# Matching a minibinder to the mixed surface of a polyketide cyclase family protein

A surface that combines oily and charged side chains poses a chemical problem: a binder must cover the nonpolar groups without leaving polar ones stripped of water and unpaired. The target here, a Bacteroidota protein of the polyketide cyclase / dehydrase and lipid transport family, presents such a site. A helical stretch rich in methionine and phenylalanine adjoins strands and loops bearing lysine, arginine and glutamate.

Target sequence: MKYTVAIEINLPRKDVVELFMNPDNYPKWMEGLETYEVLEGEHGKDGARSRYFFKTGKREITMIETILKNDLPERLEVNYKAKGVYNNVISQFEIIDDKSTRYISNQEFRFKGFMKMLGWFMPGAFKKQTYENLEAFKKFVESDPEN

The starting design is a 94-residue minibinder with four helices: DEFEELEELPPESKGNPAGLFFIIEAFVRFLVKKLFPDKEEAKEVFEELLEILDAGQYDYVIVVLYKKVKKLGDENSEKVRFLKKMYSIMDSED

This is the structural model for those sequences.
């Protein structure tokens, strides 16, 4: 399953990327994130592996992130693995002008077991969730007077 | 409308991967509504499935639904056929 979502952010690209890659900000826009931990390598560097632990009520998701290629401020390619889900994400940041940035997310999903039914019956839900994820980041960066 | 309560989601996640829980729960709610049109029964089934989801036992959802539909007797043959198709999707290669 592959799709693309894009939004426009009213901040210069340099500032958008700095906020995007600062792990201190992750809990501020990734709701339910309880821990972020680098397992191998260095945060943001090619080959780095990190654990994201999310909790919502009684439910827990552990995601393992692998940085495949960091060409920021233009492009970042990342793999995420969770139970029954493989997700490749290409994030691109284009300068619109000196005050605004286009954030483009290219998503690829592969599923196992029960999760295959989600991809088969609810592909639109994933695209909608990606758009909402991008909007949450936009709201965070546009409302933060320090960053 | 109690079945609409089953479609209610936790406060919307603000752009996080935990949105997968939202998608999983919405799909399970869809299955229950399709298989159990009686609102009281649907609510009971959904609450049992929530315990399975909370335990992370996603593959077991179809097993539980199949057992419950089989108990309803032969008039539910369409539902049984639907669940067999779901299981074949889960078990598919690719």
């Amino acid at each position: 399953m592959k799709y693309t979502v894009a939004i426009e952010i009213n901040l210069p690209r340099k500032d958008v990327v700095e906020l995007f890659m600062n792990p201190d900000n992750y809990p501020k826009w990734m709701e339910g994130l309880e821990t972020y931990e680098v397992l191998e390598g260095e945060h943001g560097k090619d080959g780095a592996r990190s654990r994201y632990f999310f909790k919502t009520g009684k439910r827990e998701i552990t995601m393992i992130e692998t940085i495949l290629k960091n060409d920021l401020p233009e492009r970042l390619e990342v793999n995420y693995k969770a139970k029954g889900v493989y997700n490749n994400v290409i994030s691109q940041f284009e300068i619109i002008d000196d005050k605004s940035t286009r954030y483009i997310s290219n998503q690829e999903f592969r599923f196992k077991g029960f999760m295959k039914m989600l991809g088969w019956f609810m592909p639109g839900a994933f695209k909608k969730q990606t758009y909402e994820n991008l909007e949450a980041f936009k709201k965070f960066v546009e409302s933060d007077p320090e960053n | 409308d109690e079945f609409e309560e089953l479609e209610e989601l936790p406060p919307e996640s603000k752009g996080n991967p935990a949105g997968l829980f939202f998608i999983i729960e919405a799909f399970v709610r869809f299955l229950v509504k399709k298989l159990f049109p009686d609102k009281e029964e649907a609510k009971e089934v959904f609450e049992e499935l929530l315990e399975i989801l909370d335990a992370g036992q996603y593959d077991y959802v179809i097993v539980v639904l199949y057992k419950k539909v089989k108990k309803l007797g032969d008039e539910n043959s369409e539902k049984v056929r639907f669940l067999k198709k779901m299981y074949s999707i889960m078990d598919s290669e690719d």

All structures and binding outcomes described here come from computation, not measurement. Each trial applies a set of swaps to the running best, initially the starting design, and is judged against it.

## The helical contact face

Trial 1 makes G19N/F27I in the binder's first helix, where Gly19 grazes target Gln129 and Phe27 lies against target Phe114, Met117, Leu118, Phe121 and Met122. Predicted affinity is lower, and the starting design stands. The new Asn19 only brushes target Thr56, while Ile27 loses target Phe114. A smaller, branched side chain may span this patch less well, although either swap could be responsible.

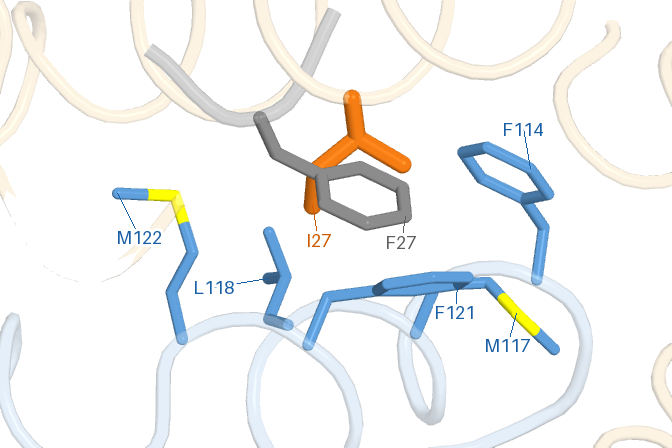
F27I is shown beside target Phe114, Met117 and Phe121, with the old side chain gray, the new one orange and target residues blue. Throughout, dashed lines are the polar contacts of just the one model drawn; some don't hold up in repeat predictions, and the text doesn't count them.

Trial 2 introduces D54Y/M86L. Binder Asp54 touches target Lys58 and forms a salt bridge with target Arg59, while binder Met86 meets target Met117 and Phe121. The variant is predicted to bind more tightly and becomes the running best. Its Tyr54 keeps the lysine contact without the bridge, Leu86 keeps both partners, and binder Glu51 now pairs with target Lys58. The new ion pair or leucine's lower flexibility might explain the gain.

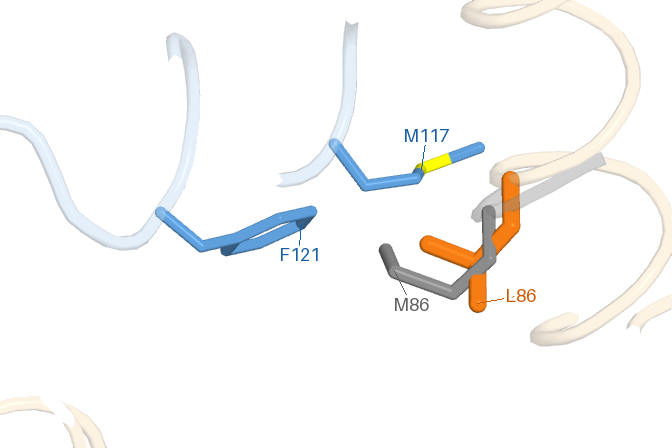
M86L is shown with target Met117 and Phe121.

In trial 3, L20F/F21M replaces binder Leu20, which touches target Val85 and Phe126, and binder Phe21, which touches target Arg59 and Ile61. The pair is predicted to stabilize the complex and is carried forward. Binder Met21 retains its predecessor's partners, while Phe20 adds target Ile61, Ala82 and Met115. The ring plausibly fills a nonpolar recess between the target's strands and helices, though its contribution is not isolated.

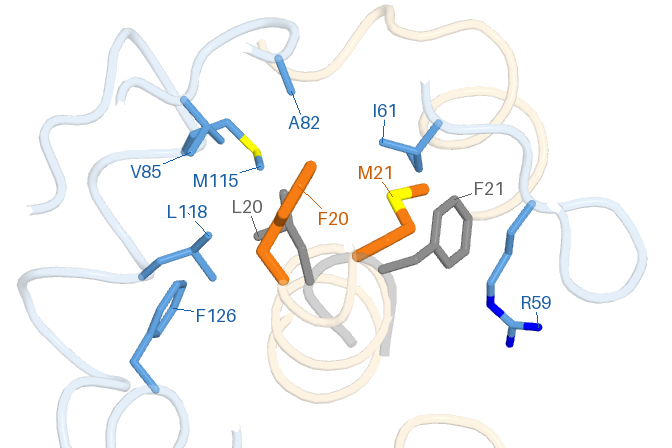
L20F/F21M is shown among target Arg59, Ile61, Ala82, Val85, Met115 and Phe126.

## The amino-terminal loop and its neighbours

Trial 4 combines E7Q/N16R/I23S/E25R. In the binder's loop, Glu7 touches target Gly124 and Ala125, and Asn16 hydrogen-bonds to target Glu31, Thr56, Gln129 and Asn133. In its first helix, Ile23 contacts target Leu118, Met122, Ala125 and Phe126, and Glu25 pairs with target Arg59. Predicted affinity is far lower, so the swaps are discarded. The binder shifts: Gln7 and Arg16 still make hydrogen bonds, but Ser23 leaves the nonpolar patch and Arg25 has no lasting partner. Lost burial and charge reversal probably both contribute.

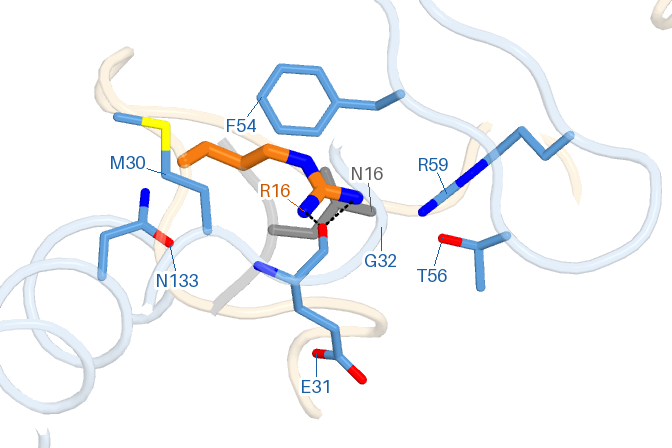
N16R is shown near target Glu31, Phe54, Thr56 and Asn133, with the old binder laid onto the new pose.

Trial 5 applies E12R/F20I/E51Y/Y58R. Binder Glu12 touches target Thr56, Phe20 occupies the recess, Glu51 pairs with target Lys58, and Tyr58 rests on target Lys83 and Met115. This design is predicted to bind more weakly and is dropped. Although its Arg58 bonds to the backbone of target Lys83, its Arg12 makes only glancing contact, Tyr51 loses the salt bridge, and Ile20 retains only target Met115 and Phe126. An underfilled recess is one likely cost.

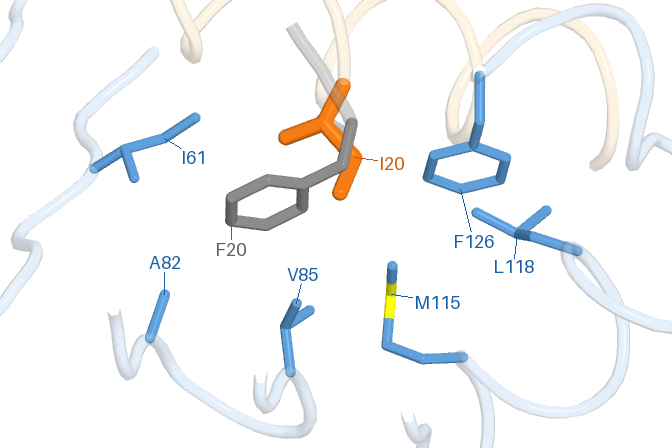
F20I is shown with target Ile61, Ala82, Val85, Met115 and Phe126.

Trial 6, E7H/Y58A, changes binder Glu7, beside target Gly124 and Ala125, and binder Tyr58, beside target Lys83 and Met115. Predicted affinity is essentially unchanged, and the running best stays. The new His7 adds hydrogen bonds to target Ala125 and Lys128, while Ala58 trades the tyrosine's partners for target Phe114. Both positions may be tolerant, or their effects may cancel.

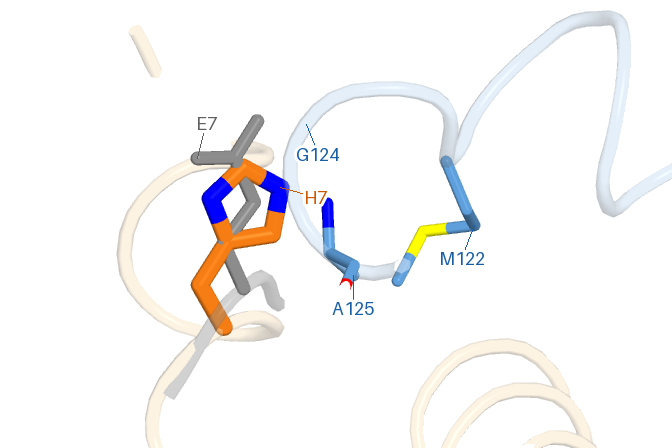
E7H is shown alongside target Met122, Gly124 and Ala125.

Trial 7 makes G15A/M21L/I23V/I24V. The backbone of binder Gly15 bonds to target Glu31 and Asn133, and binder Met21 meets target Arg59 and Ile61. Binder Ile23 and Ile24 cover the helical patch, the latter at target Phe114, Met115 and Leu118. The set is predicted to destabilize the complex and is not kept. Its Leu21 preserves both contacts, but Ala15 loses target Asn133, Val23 loses target Leu118, and Val24 loses target Phe114. These small losses may add up.

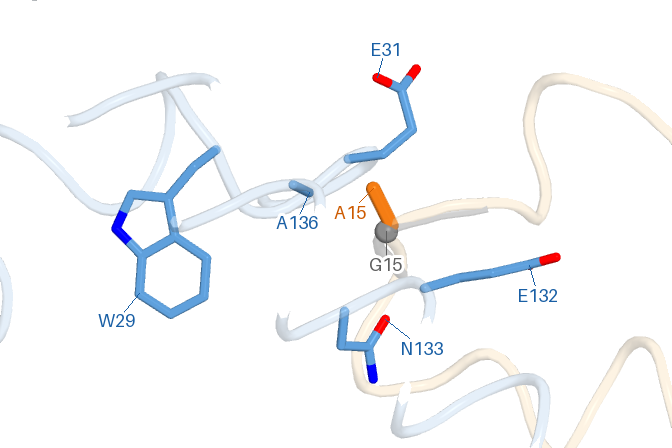
G15A is shown near target Glu31 and Asn133.

## The first helix and the methionine-rich patch

Trial 8 tests E12D/E25K/F27L/L86F. Binder Glu12 and Glu25 engage target Thr56 and Arg59 respectively, while binder Phe27 and Leu86 share target Met117 and Phe121. The variant is predicted to bind much more weakly and is set aside. Its Leu27 and Phe86 keep the nonpolar partners, but Asp12 leaves the threonine and Lys25 puts a positive charge beside target Arg59. Repulsion is a plausible cause, along with lost hydrogen bonds in the binder's loop.

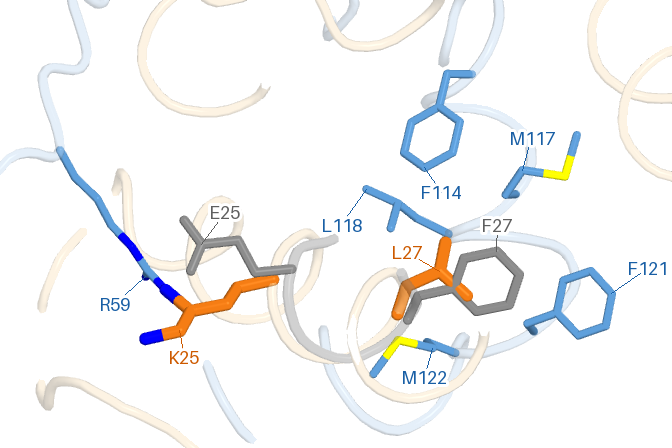
F27L/E25K is shown with target Arg59, Phe114, Met117 and Phe121.

In trial 9, L6I/E12T/I23V/I24M alters binder Leu6, on target Met122, binder Glu12, on target Thr56, and both isoleucines covering the helical patch. Predicted affinity is much lower, leaving the running best in place. Binder Ile6 and Met24 keep the same partners, Thr12 bonds to target Asn133, and Val23 loses target Phe126. Backbone bonds to target Glu31 and Gln129 also disappear, suggesting a disturbed loop as well as thinner packing.

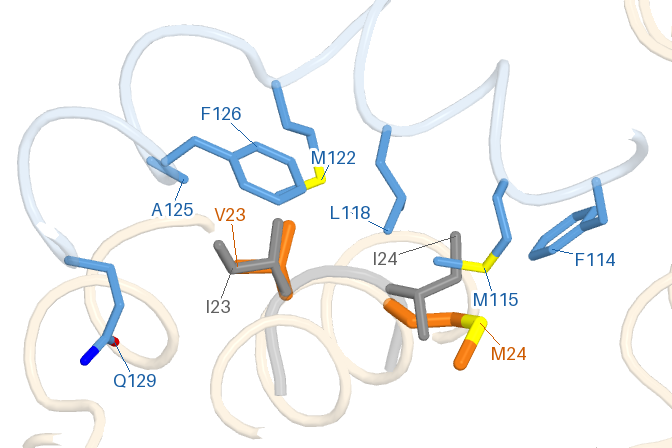
I23V/I24M is shown against target Phe114, Leu118, Met122 and Phe126.

Trial 10 introduces F27Y/V28L at two binder residues that touch target Phe114, the first also reaching target Met117, Phe121 and Met122. The pair is predicted to destabilize the complex and is discarded. Binder Tyr27 holds only target Met117 and Phe121, and Leu28 makes no persistent contact. The added hydroxyl may be awkward to accommodate on so oily a surface.

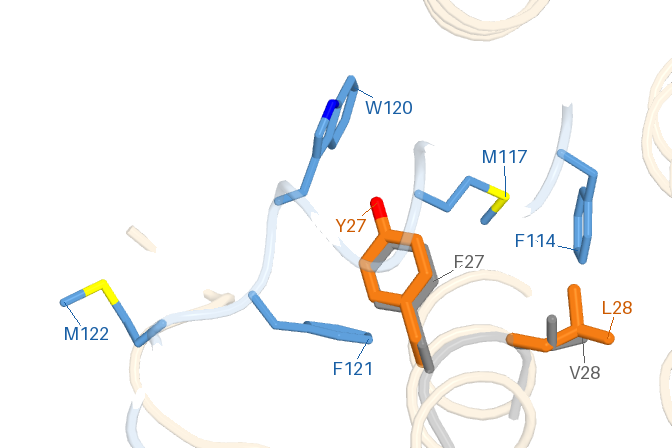
F27Y/V28L is shown beside target Phe114, Met117, Phe121 and Met122.

Trial 11, L6N/F27R, replaces binder Leu6 and Phe27, which share target Met122. The design is predicted to bind far more weakly and is dropped. Its Asn6 disengages, while Arg27 lies along target Leu118, Phe121 and Met122 but misses target Phe114 and Met117. Holding a charge against nonpolar groups probably carries a desolvation penalty.

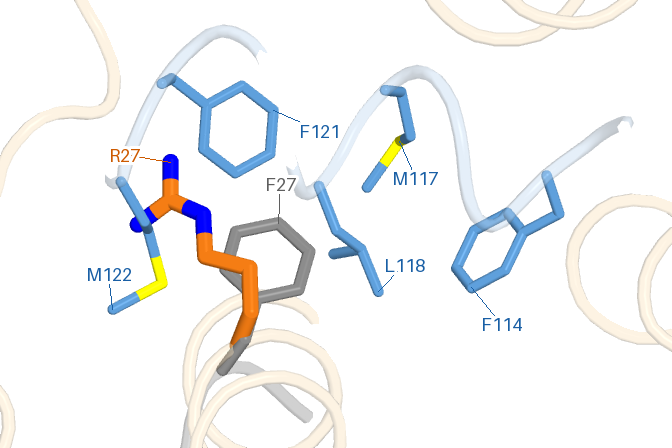
F27R is shown among target Phe114, Met117, Leu118, Phe121 and Met122.

Trial 12 combines L6A/I24L/A26Y/Y87Q. Binder Leu6 touches target Met122, Ile24 touches target Phe114, Met115 and Leu118, and binder Ala26 and Tyr87 have no regular partners across the interface. Predicted affinity is higher, making this the running best. Its Leu24 keeps the same partners, Ala6 and Gln87 make no sustained contact, and Tyr26 now covers target Met122. Aromatic rings pack well against methionine, which offers a possible explanation, but no swap can be credited alone.

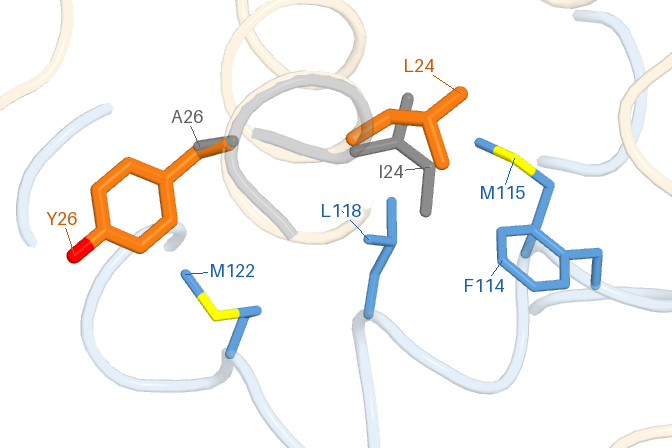
I24L/A26Y is shown with target Phe114, Met115, Leu118 and Met122.

Trial 13 applies I23D/Y66M. Binder Ile23 now sits on target Met122, Ala125 and Phe126, whereas binder Tyr66 has no lasting contact. The swaps are predicted to destabilize the complex severely and are rejected. Binder Met66 remains unengaged, and Asp23 retains only target Met122. The likeliest cost is a carboxylate stranded on a nonpolar surface.

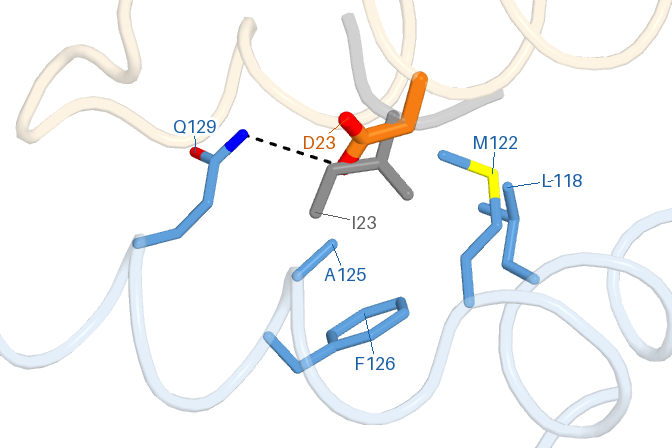
I23D is shown facing target Met122, Ala125 and Phe126.

## The hydrophobic centre and its flanks

Trial 14 makes G15M/M90Y. Binder Gly15 bonds to target Glu31 and Asn133, while binder Met90, in the fourth helix, rests on target Gly113, Phe114 and Met117. Predicted affinity is far lower, and neither swap is retained. The new Met15 reaches target Ala136 but loses the asparagine bond, and Tyr90 loses target Met117. As alanine at position 15 loses the same bond, the loop may fit best without a side chain there.

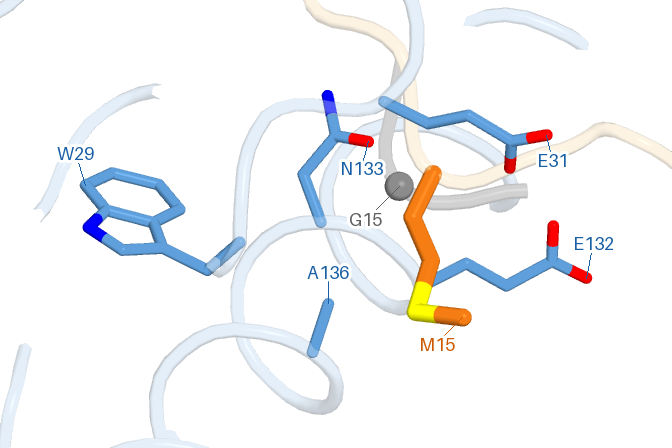
G15M is shown near target Glu31, Asn133 and Ala136.

In trial 15, L24Y/M90W enlarges binder Leu24 and Met90, both of which contact target Phe114. The variant is predicted to bind much more weakly and is set aside. Both new rings keep the old partners, yet binder Phe20 loses target Ile61 and Ala82, and binder Met21 loses target Arg59. The extra bulk may lever the first helix away from the target's strands.

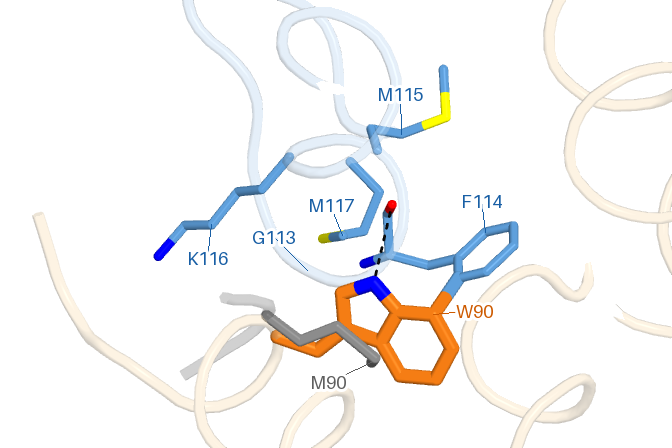
M90W is shown against target Gly113, Phe114 and Met117.

Trial 16 tests L9V/I23P, where binder Leu9 skims target Gln129 and binder Ile23 covers target Met122, Ala125 and Phe126. Predicted affinity is lower, so the running best stands. Binder Val9 has no stable partner, and Pro23 touches only target Ala125 and Gln129. Proline offers less nonpolar reach and, lacking an amide hydrogen, may distort the helix.

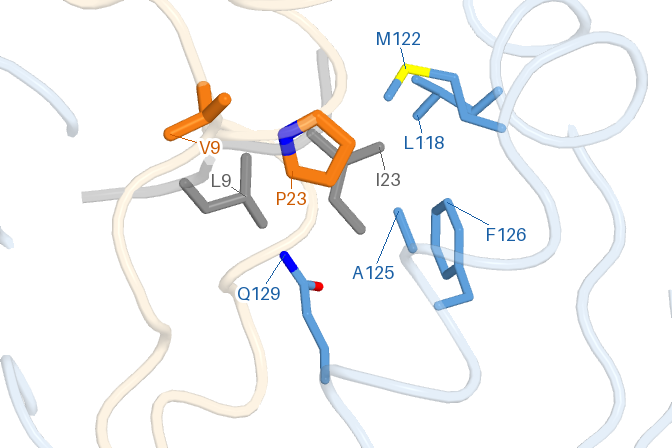
I23P/L9V is shown with target Met122, Ala125, Phe126 and Gln129.

Trial 17, K14E/I23P, joins the same isoleucine swap to a change at binder Lys14, which lies against target Glu132. This pair is predicted to destabilize the complex greatly and is discarded. Here Pro23 keeps the isoleucine's partners, but binder Glu14 disengages and the loop loses backbone bonds to target Gln129 and Asn133. Repulsion between the glutamates may compound any strain from proline.

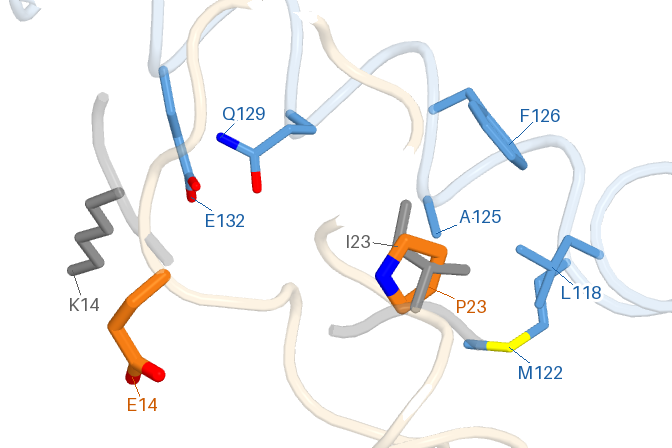
I23P/K14E is shown beside target Met122, Ala125, Phe126 and Glu132.

Trial 18 introduces M21F/G56D. Binder Met21 touches target Arg59 and Ile61, and the backbone of binder Gly56 bonds to target Lys83. The variant is predicted to bind about as tightly as the running best, which is retained. Its Phe21 keeps both partners, while Asp56 merely grazes the lysine. Position 21 appears to accept either side chain, hinting that the gain in trial 3 owes more to position 20.

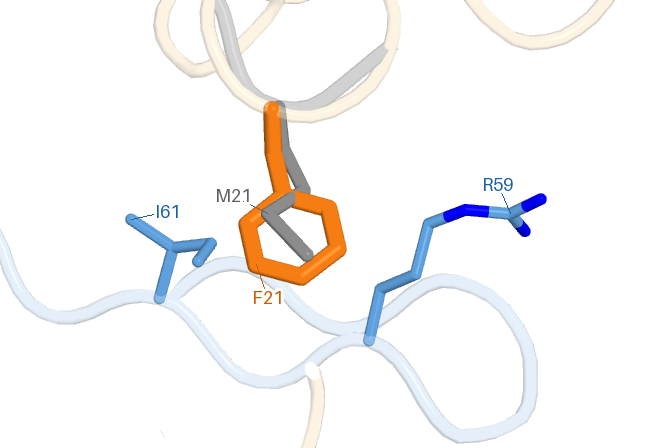
M21F is shown with target Arg59 and Ile61.

## The interface as a whole

The overall best design comes from trial 12. It carries L6A/L20F/F21M/I24L/A26Y/D54Y/M86L/Y87Q, its predicted affinity is far higher than that of the start, and its interface is modelled with confidence.

Final sequence: DEFEEAEELPPESKGNPAGFMFILEYFVRFLVKKLFPDKEEAKEVFEELLEILYAGQYDYVIVVLYKKVKKLGDENSEKVRFLKKLQSIMDSED

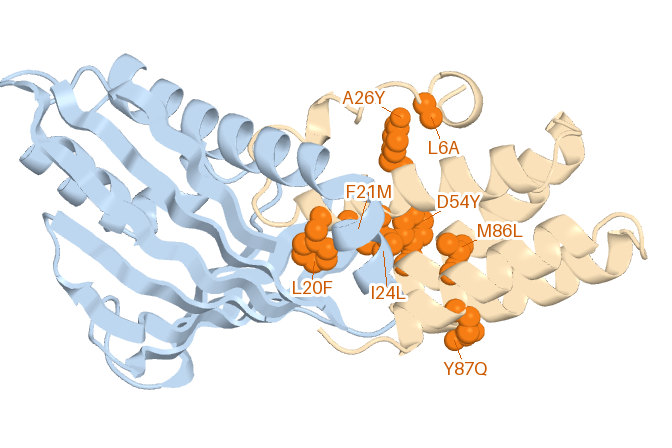
The final complex is shown with the target pale blue, the binder pale orange and the side chains that differ from the start as orange spheres.

Because every trial changes several residues, preferences at single positions remain inferences. The predictions favor a closely fitted nonpolar face on the binder's first helix: Phe20 in the recess, Ile23 and Leu24 on the helical patch, Phe27 spanning its methionines and phenylalanines, and Tyr26 over target Met122. Methionine or phenylalanine serves at position 21, and binder Leu86, Ile89 and Met90 extend the cover around target Met117.

Around this centre, the predictions favor binder Gly15 and Asn16 for their hydrogen bonds, and complementary charges: Glu25 facing target Arg59, Glu51 facing target Lys58, and Lys14 beside target Glu132. They disfavor designs with a side chain at binder position 15, smaller or polar residues or proline at 23, a positive charge at 25, the tested replacements for phenylalanine at 27, or bulky aromatic rings at 24 and 90.